User: What surface does this minibinder cover on its target, a putative bacterial N-acetyltransferase?

Target: MPLIRPLAAADSLADLTSLLHRAYARLAAMGLNYTAADQTPEVTAQRIAGGQCFVAELDGRLVGTVLVHPTYARNVCAWFTRPGVAAVHQFAVEPALQGRGVGRALLAACEAWARREGFAELAMDTAEPATHLVALYTRLGWQPVGHVQWPGKVYRSVVLSKALNAVLPAEPAR

Starting binder: MSKEEKFLKILKLSKKILKKLIKEFKKKKDNPGYEMVKKVSKKSVDDYTLKEIQEILDNLLHN

This is the structural model for those sequences.
Amino acid sequence: MPLIRPLAAADSLADLTSLLHRAYARLAAMGLNYTAADQTPEVTAQRIAGGQCFVAELDGRLVGTVLVHPTYARNVCAWFTRPGVAAVHQFAVEPALQGRGVGRALLAACEAWARREGFAELAMDTAEPATHLVALYTRLGWQPVGHVQWPGKVYRSVVLSKALNAVLPAEPAR
Amino acid sequence: MSKEEKFLKILKLSKKILKKLIKEFKKKKDNPGYEMVKKVSKKSVDDYTLKEIQEILDNLLHN
């Protein structure tokens, strides 16, 4: 199984960016202009700076990544500004290794980080037409809670949420 | 790298990225982000704080 760890200074941002390009290529082929599909290593560095980046390492190679960001003070996605919400971004697994639990392990690292830092909820968004991703996240316990239209995107995103603390259970959506 | 060096590096990088995005968005007036870029470009990028630039980029570079 790949090692899940924080991104280190010695890790190659160029390799991480190439991984993002490969993982998001299917979405780009669907006509969905995700930033991760063609972002530069400079953009990768800038996006990481505000949060905690985890990577999956196998045999010295980066095979997965995820970024978790603390609650935003201001954001086009209002859900990301709710108290106690941390947001997940730049979530990618090497295509040949998808479906083997790497993504689940990366999300578990985000959950562990969020609990340690005092957050009660994780949120993310993905393109509404990416129904395979919405179905995947639903199976992993995420629930749709709204929509957002990002500047410059040709798609509307569905916003997904996962509660981390079960002490005060949320009322089920009906 | 010191905290000050990291701050200045991220600030320089963020300014460079924002200036580039302003140019790209202005070329395509039918871009859904054009109105946000038009508002942002009324002020010099060099007059923004790092926090302000990061907030703008969080919306322009998302997903």

Model: It covers a helix face and a neighboring pocket. The binder's first helix lies along target E42, V43, Q46 and A49, while its tail, L61, H62 and N63, reaches among target Y34, T35, H89 and D125. All structures and outcomes here are computed predictions, untested by experiment.

User: What does Q54M/D58A do in the binder's third helix?

Model: It is predicted to strengthen binding. Q54 only grazes target Q46, whereas M54 rests against A49, and A58 keeps the contact with target Y72. Binder H62 loses its original hydrogen bonds. Added nonpolar packing may explain the gain, though neither mutation is isolated. Both carry forward.

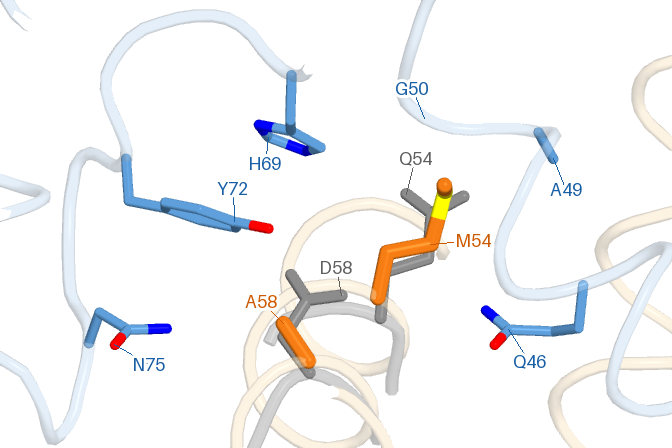
Q54M/D58A near target Q46, A49 and Y72, with old side chains gray, new ones orange and target residues blue. Throughout, dashed lines are the polar contacts of just the one model drawn; a bond that most other predictions lack is treated as absent in the text.

User: What about S14N/L61Q/N63M?

Model: This step ranks far worse than the best design so far and is dropped. N14 and Q61 retain most of the old contacts. However, N63 hydrogen-bonds to target T35, D125 and K153, while methionine only brushes the pocket, a plausible cause.

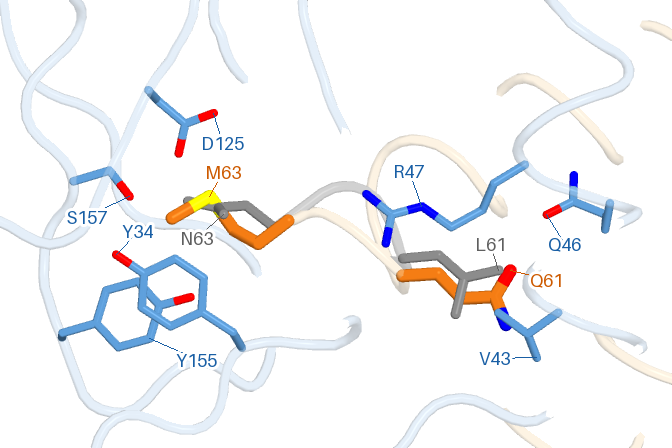
L61Q/N63M with target Y34, V43 and D125.

User: And L57H/N63Y?

Model: The modelled interface deteriorates sharply. The mutations replace a leucine lying against target Q46 and the small, polar terminal residue. Tyrosine may be too bulky, but the variant cannot be placed reliably, so its contacts are unknown.

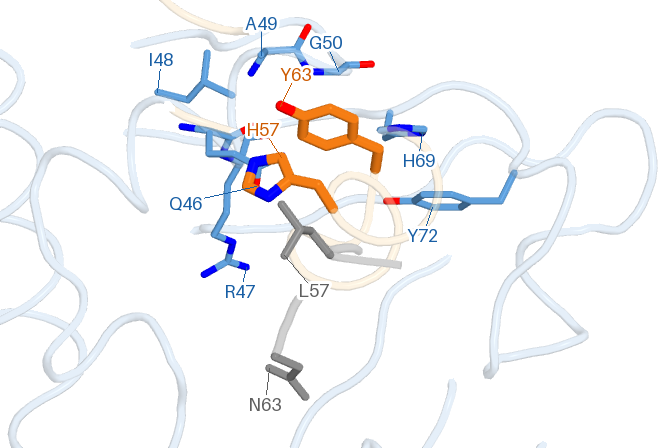
L57H/N63Y overlaid on the earlier pose, near target Q46, R47 and Y72.

User: How does N59S/H62W/N63L fare?

Model: It underperforms badly in silico. S59 loses the hydrogen bond to target N75, and W62 leaves target R47 and H89 for W150 and K153. L63 still touches target Y34, but its side chain cannot hydrogen-bond to D125. Packing alone seems a poor substitute here.

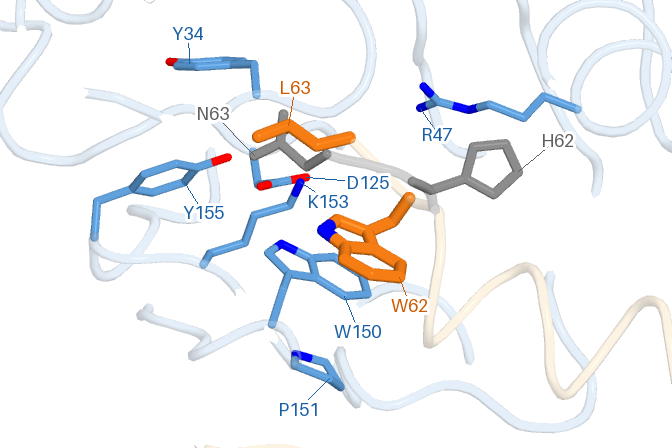
H62W/N63L with target Y34, D125 and W150.

User: What happens with L13Y/N59W/H62Y?

Model: Binding is predicted to weaken greatly. Larger aromatics replace residues that meet the target's helix face, its N75 loop and its pocket. Crowding is possible, but there is no dependable structure to confirm it.

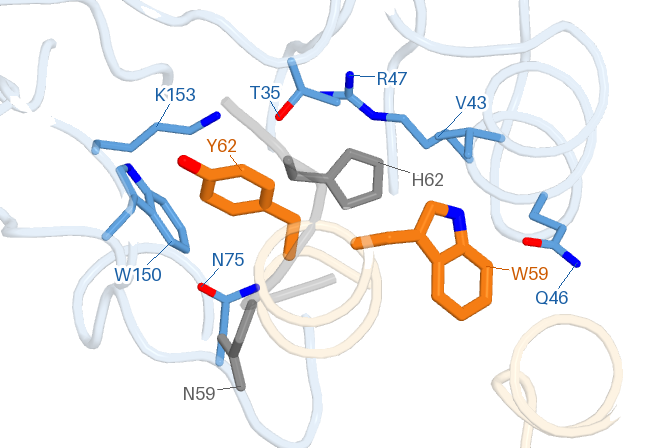
N59W/H62Y with target R47, N75 and W150.

User: And F25A/N59H/L61P?

Model: It ranks far worse, and the binder sits differently. Position 25 moves from target P151 and G152 to A49, and position 59 from N75 and V76 to T35. Binder L61's backbone hydrogen bond to target T35 disappears. Proline lacks a backbone NH and may distort the third helix.

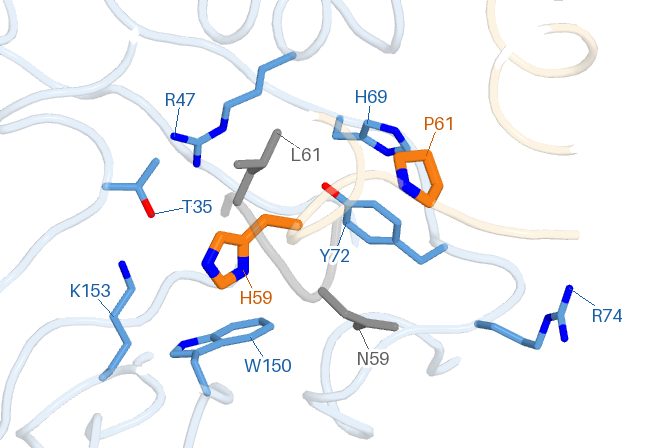
N59H/L61P with target T35 and Y72.

User: What does V40I/N59I change?

Model: Predicted binding is about the same, so neither is adopted at this step. Position 40, in the second helix, has no lasting target contact either way. I59 trades hydrogen bonds with target N75 and V76 for packing that extends to P151, apparently an even exchange.

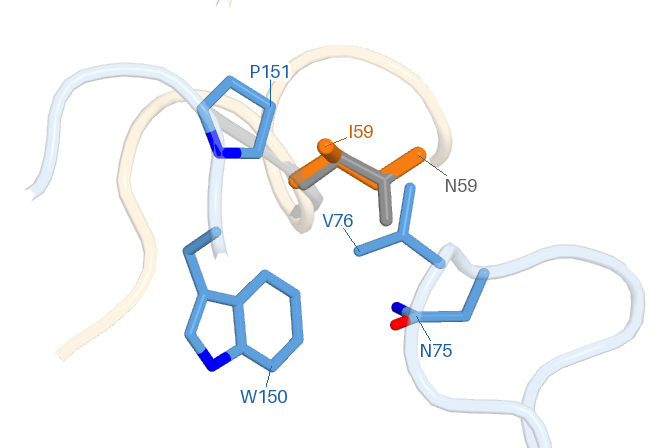
N59I with target N75, V76 and P151.

User: What about L13M/I17T/H62N?

Model: This step is predicted to diminish binding severely. Binder L13 and I17 cover the target helix around Q46, and H62 contacts target R47 and H89. Threonine and asparagine offer less packing surface, though the variant's placement is too uncertain to establish a cause.

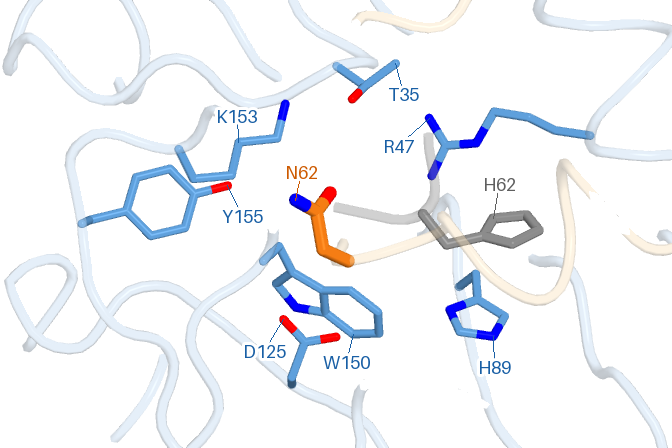
H62N with target R47, H89 and D125.

User: And L13A/S14T/N63F?

Model: In silico, it underperforms by a wide margin. Alanine shortens a side chain lying on the target helix, T14 alters a hydrogen-bond partner of target Q46, and phenylalanine removes the amide that meets target D125. No trustworthy arrangement emerges to show new contacts.

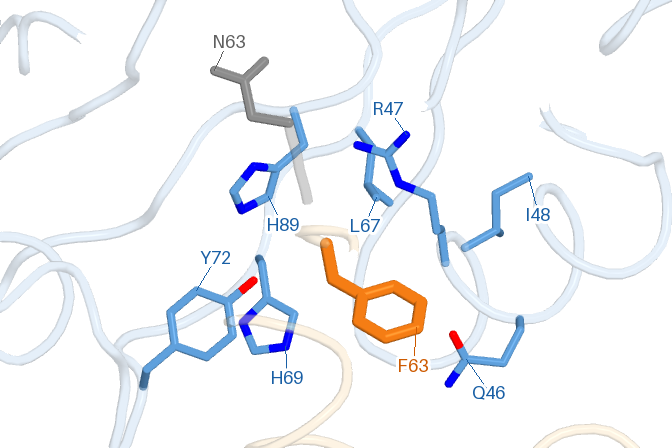
N63F overlaid on the earlier pose, near target R47, Y72 and H89.

User: How does L57T/H62I do?

Model: The modelled interface deteriorates greatly. T57 gains a hydrogen bond to target Q46, while I62 nestles against target Y72, H89 and W150 but loses histidine's bond to R47. Packing against target A45 and P151 also diminishes elsewhere. Either mutation could be responsible.

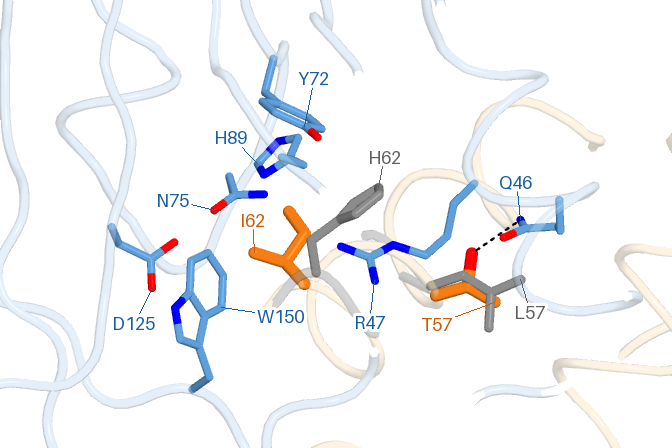
L57T/H62I with target Q46, R47 and H89.

User: What about L60I/N63D?

Model: It ranks worse. I60 loosens the contact with target P151. D63 forms a salt bridge with target R47 and a hydrogen bond to A36's backbone, but gives up the bonds to T35, D125 and K153. Its negative charge probably suits the acidic D125 less than a neutral amide does.

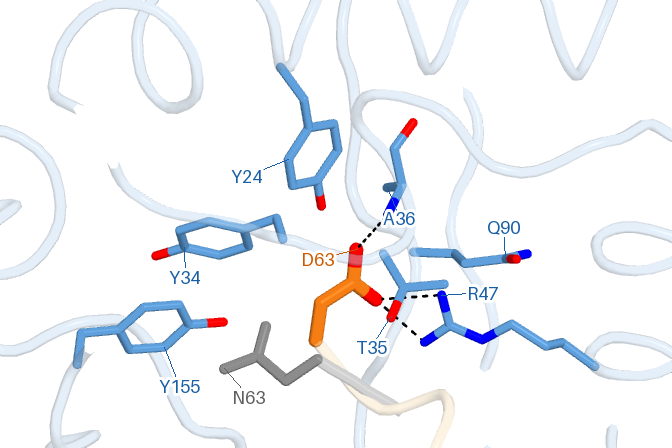
N63D with target Y34, A36 and R47.

User: And D30G/N31M/V40I?

Model: This step outperforms the best design so far in silico. In the loop after the binder's first helix, N31 has no lasting target contact, whereas M31 lies against target G152. Neighboring binder P32 gains a backbone hydrogen bond with G152, and H62 regains bonds to target T35 and D125. Positions 30 and 40 still make no stable contact, though glycine's flexibility might help the loop settle. Credit belongs to the set, and all three carry forward.

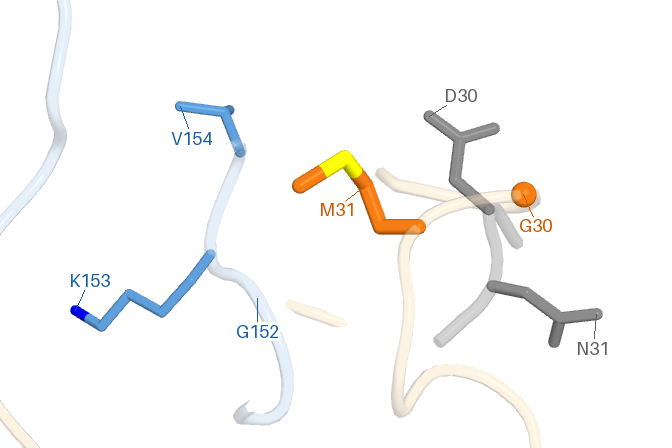
D30G/N31M with target G152, K153 and V154.

User: What does G33S/N59S/N63L do on that background?

Model: Predicted binding weakens drastically. G33 only skims target P151, but the two asparagines supply hydrogen bonds to target N75, V76, T35 and D125. Losing N63 is a likely cause, given earlier steps, although the new complex is too uncertain to interpret.

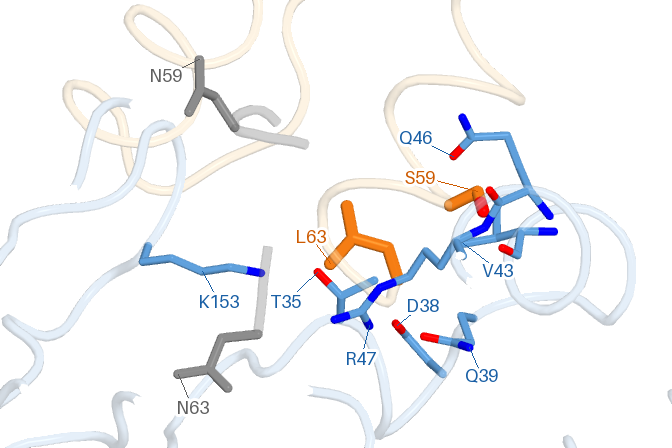
N59S/N63L overlaid on the earlier pose, near target T35, V43 and R47.

User: And I10L/N59I?

Model: It ranks about level and is not kept. L10 meets target A49 just as isoleucine does, and I59 again exchanges hydrogen bonds for packing that reaches target P151.

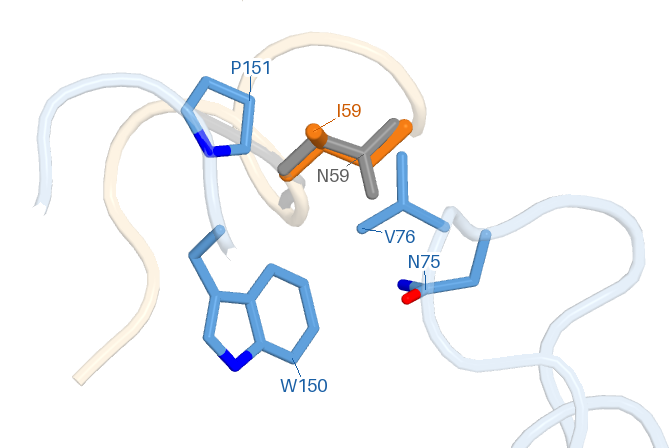
N59I beside target N75, V76 and P151.

User: What about L8Q/K39E/N59I?

Model: Predicted binding hardly changes, so the best design so far stands. Neither position 8 nor 39 engages the target steadily, before or after, which may be why even a charge reversal is tolerated. I59 packs as before.

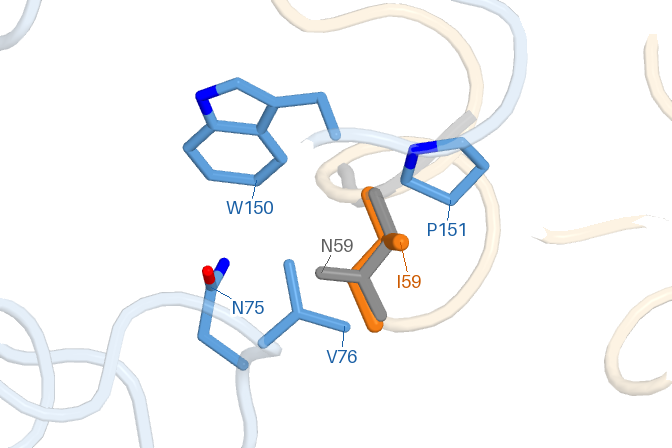
N59I among target V76, W150 and P151.

User: How does F7K/L21Q/N59I fare?

Model: It performs about equally in silico and is left aside. The two first-helix positions become polar but have no persistent target contact in either form. I59 again touches target N75, V76 and P151.

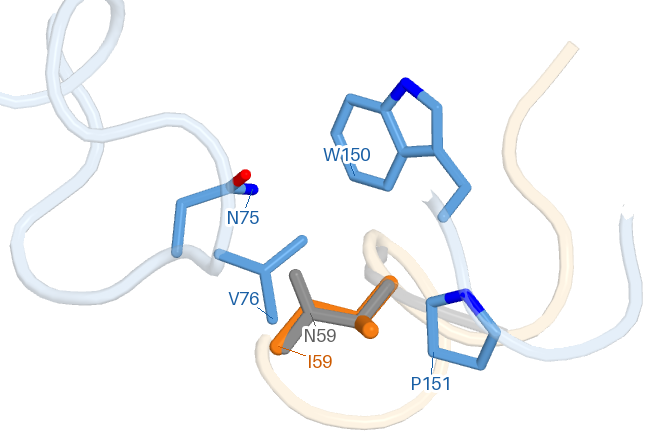
N59I near target N75, W150 and P151.

User: And S14F/L61Q/N63Q?

Model: It is predicted to diminish binding sharply. F14 leans on target Q46, which serine only grazes, but binder I10, L13 and M54 lose contacts on that helix. Q61 and Q63 abandon the backbone bonds to target T35 and bond to R47, among other partners. The new hydrogen bonds apparently cannot replace the original fit.

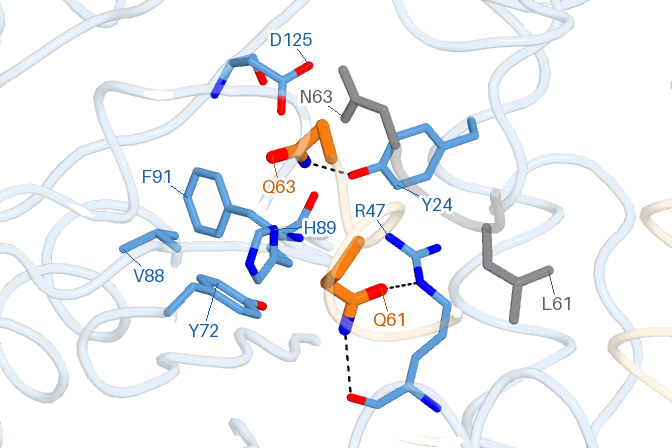
L61Q/N63Q with target Y24, R47 and D125.

User: Which design is best overall, and what does this target want?

Model: The best carries D30G/N31M/V40I/Q54M/D58A. It ranks far better than the start, with a confidently predicted interface.

Final binder: MSKEEKFLKILKLSKKILKKLIKEFKKKKGMPGYEMVKKISKKSVDDYTLKEIMEILANLLHN

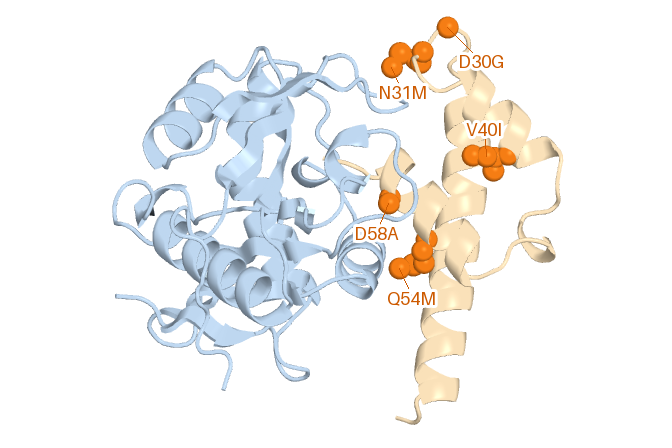
The final complex, with the target pale blue, the binder pale orange and mutated side chains as orange spheres.

The predictions favor a precisely fitted tail. Binder L61 supplies nonpolar packing against target V43 and R47, H62 places a polar ring among target F80, H89 and W150, and N63 offers a short, neutral amide to target D125. All three hydrogen-bond through their backbones to target T35.

Around the tail, they favor nonpolar side chains at binder positions 10, 13, 17, 54 and 57 along the target helix, with a positive K16 facing target E42. Binder F25, M31, P32, M36 and L60 cover the target loop around P151 and G152. Alanine suffices at binder position 58, and 59 accepts asparagine or isoleucine.

They disfavor replacing binder L61, H62 or N63, especially with a larger or hydrophobic residue at 63. Every step that alters one of these ranks worse, although each also includes other mutations.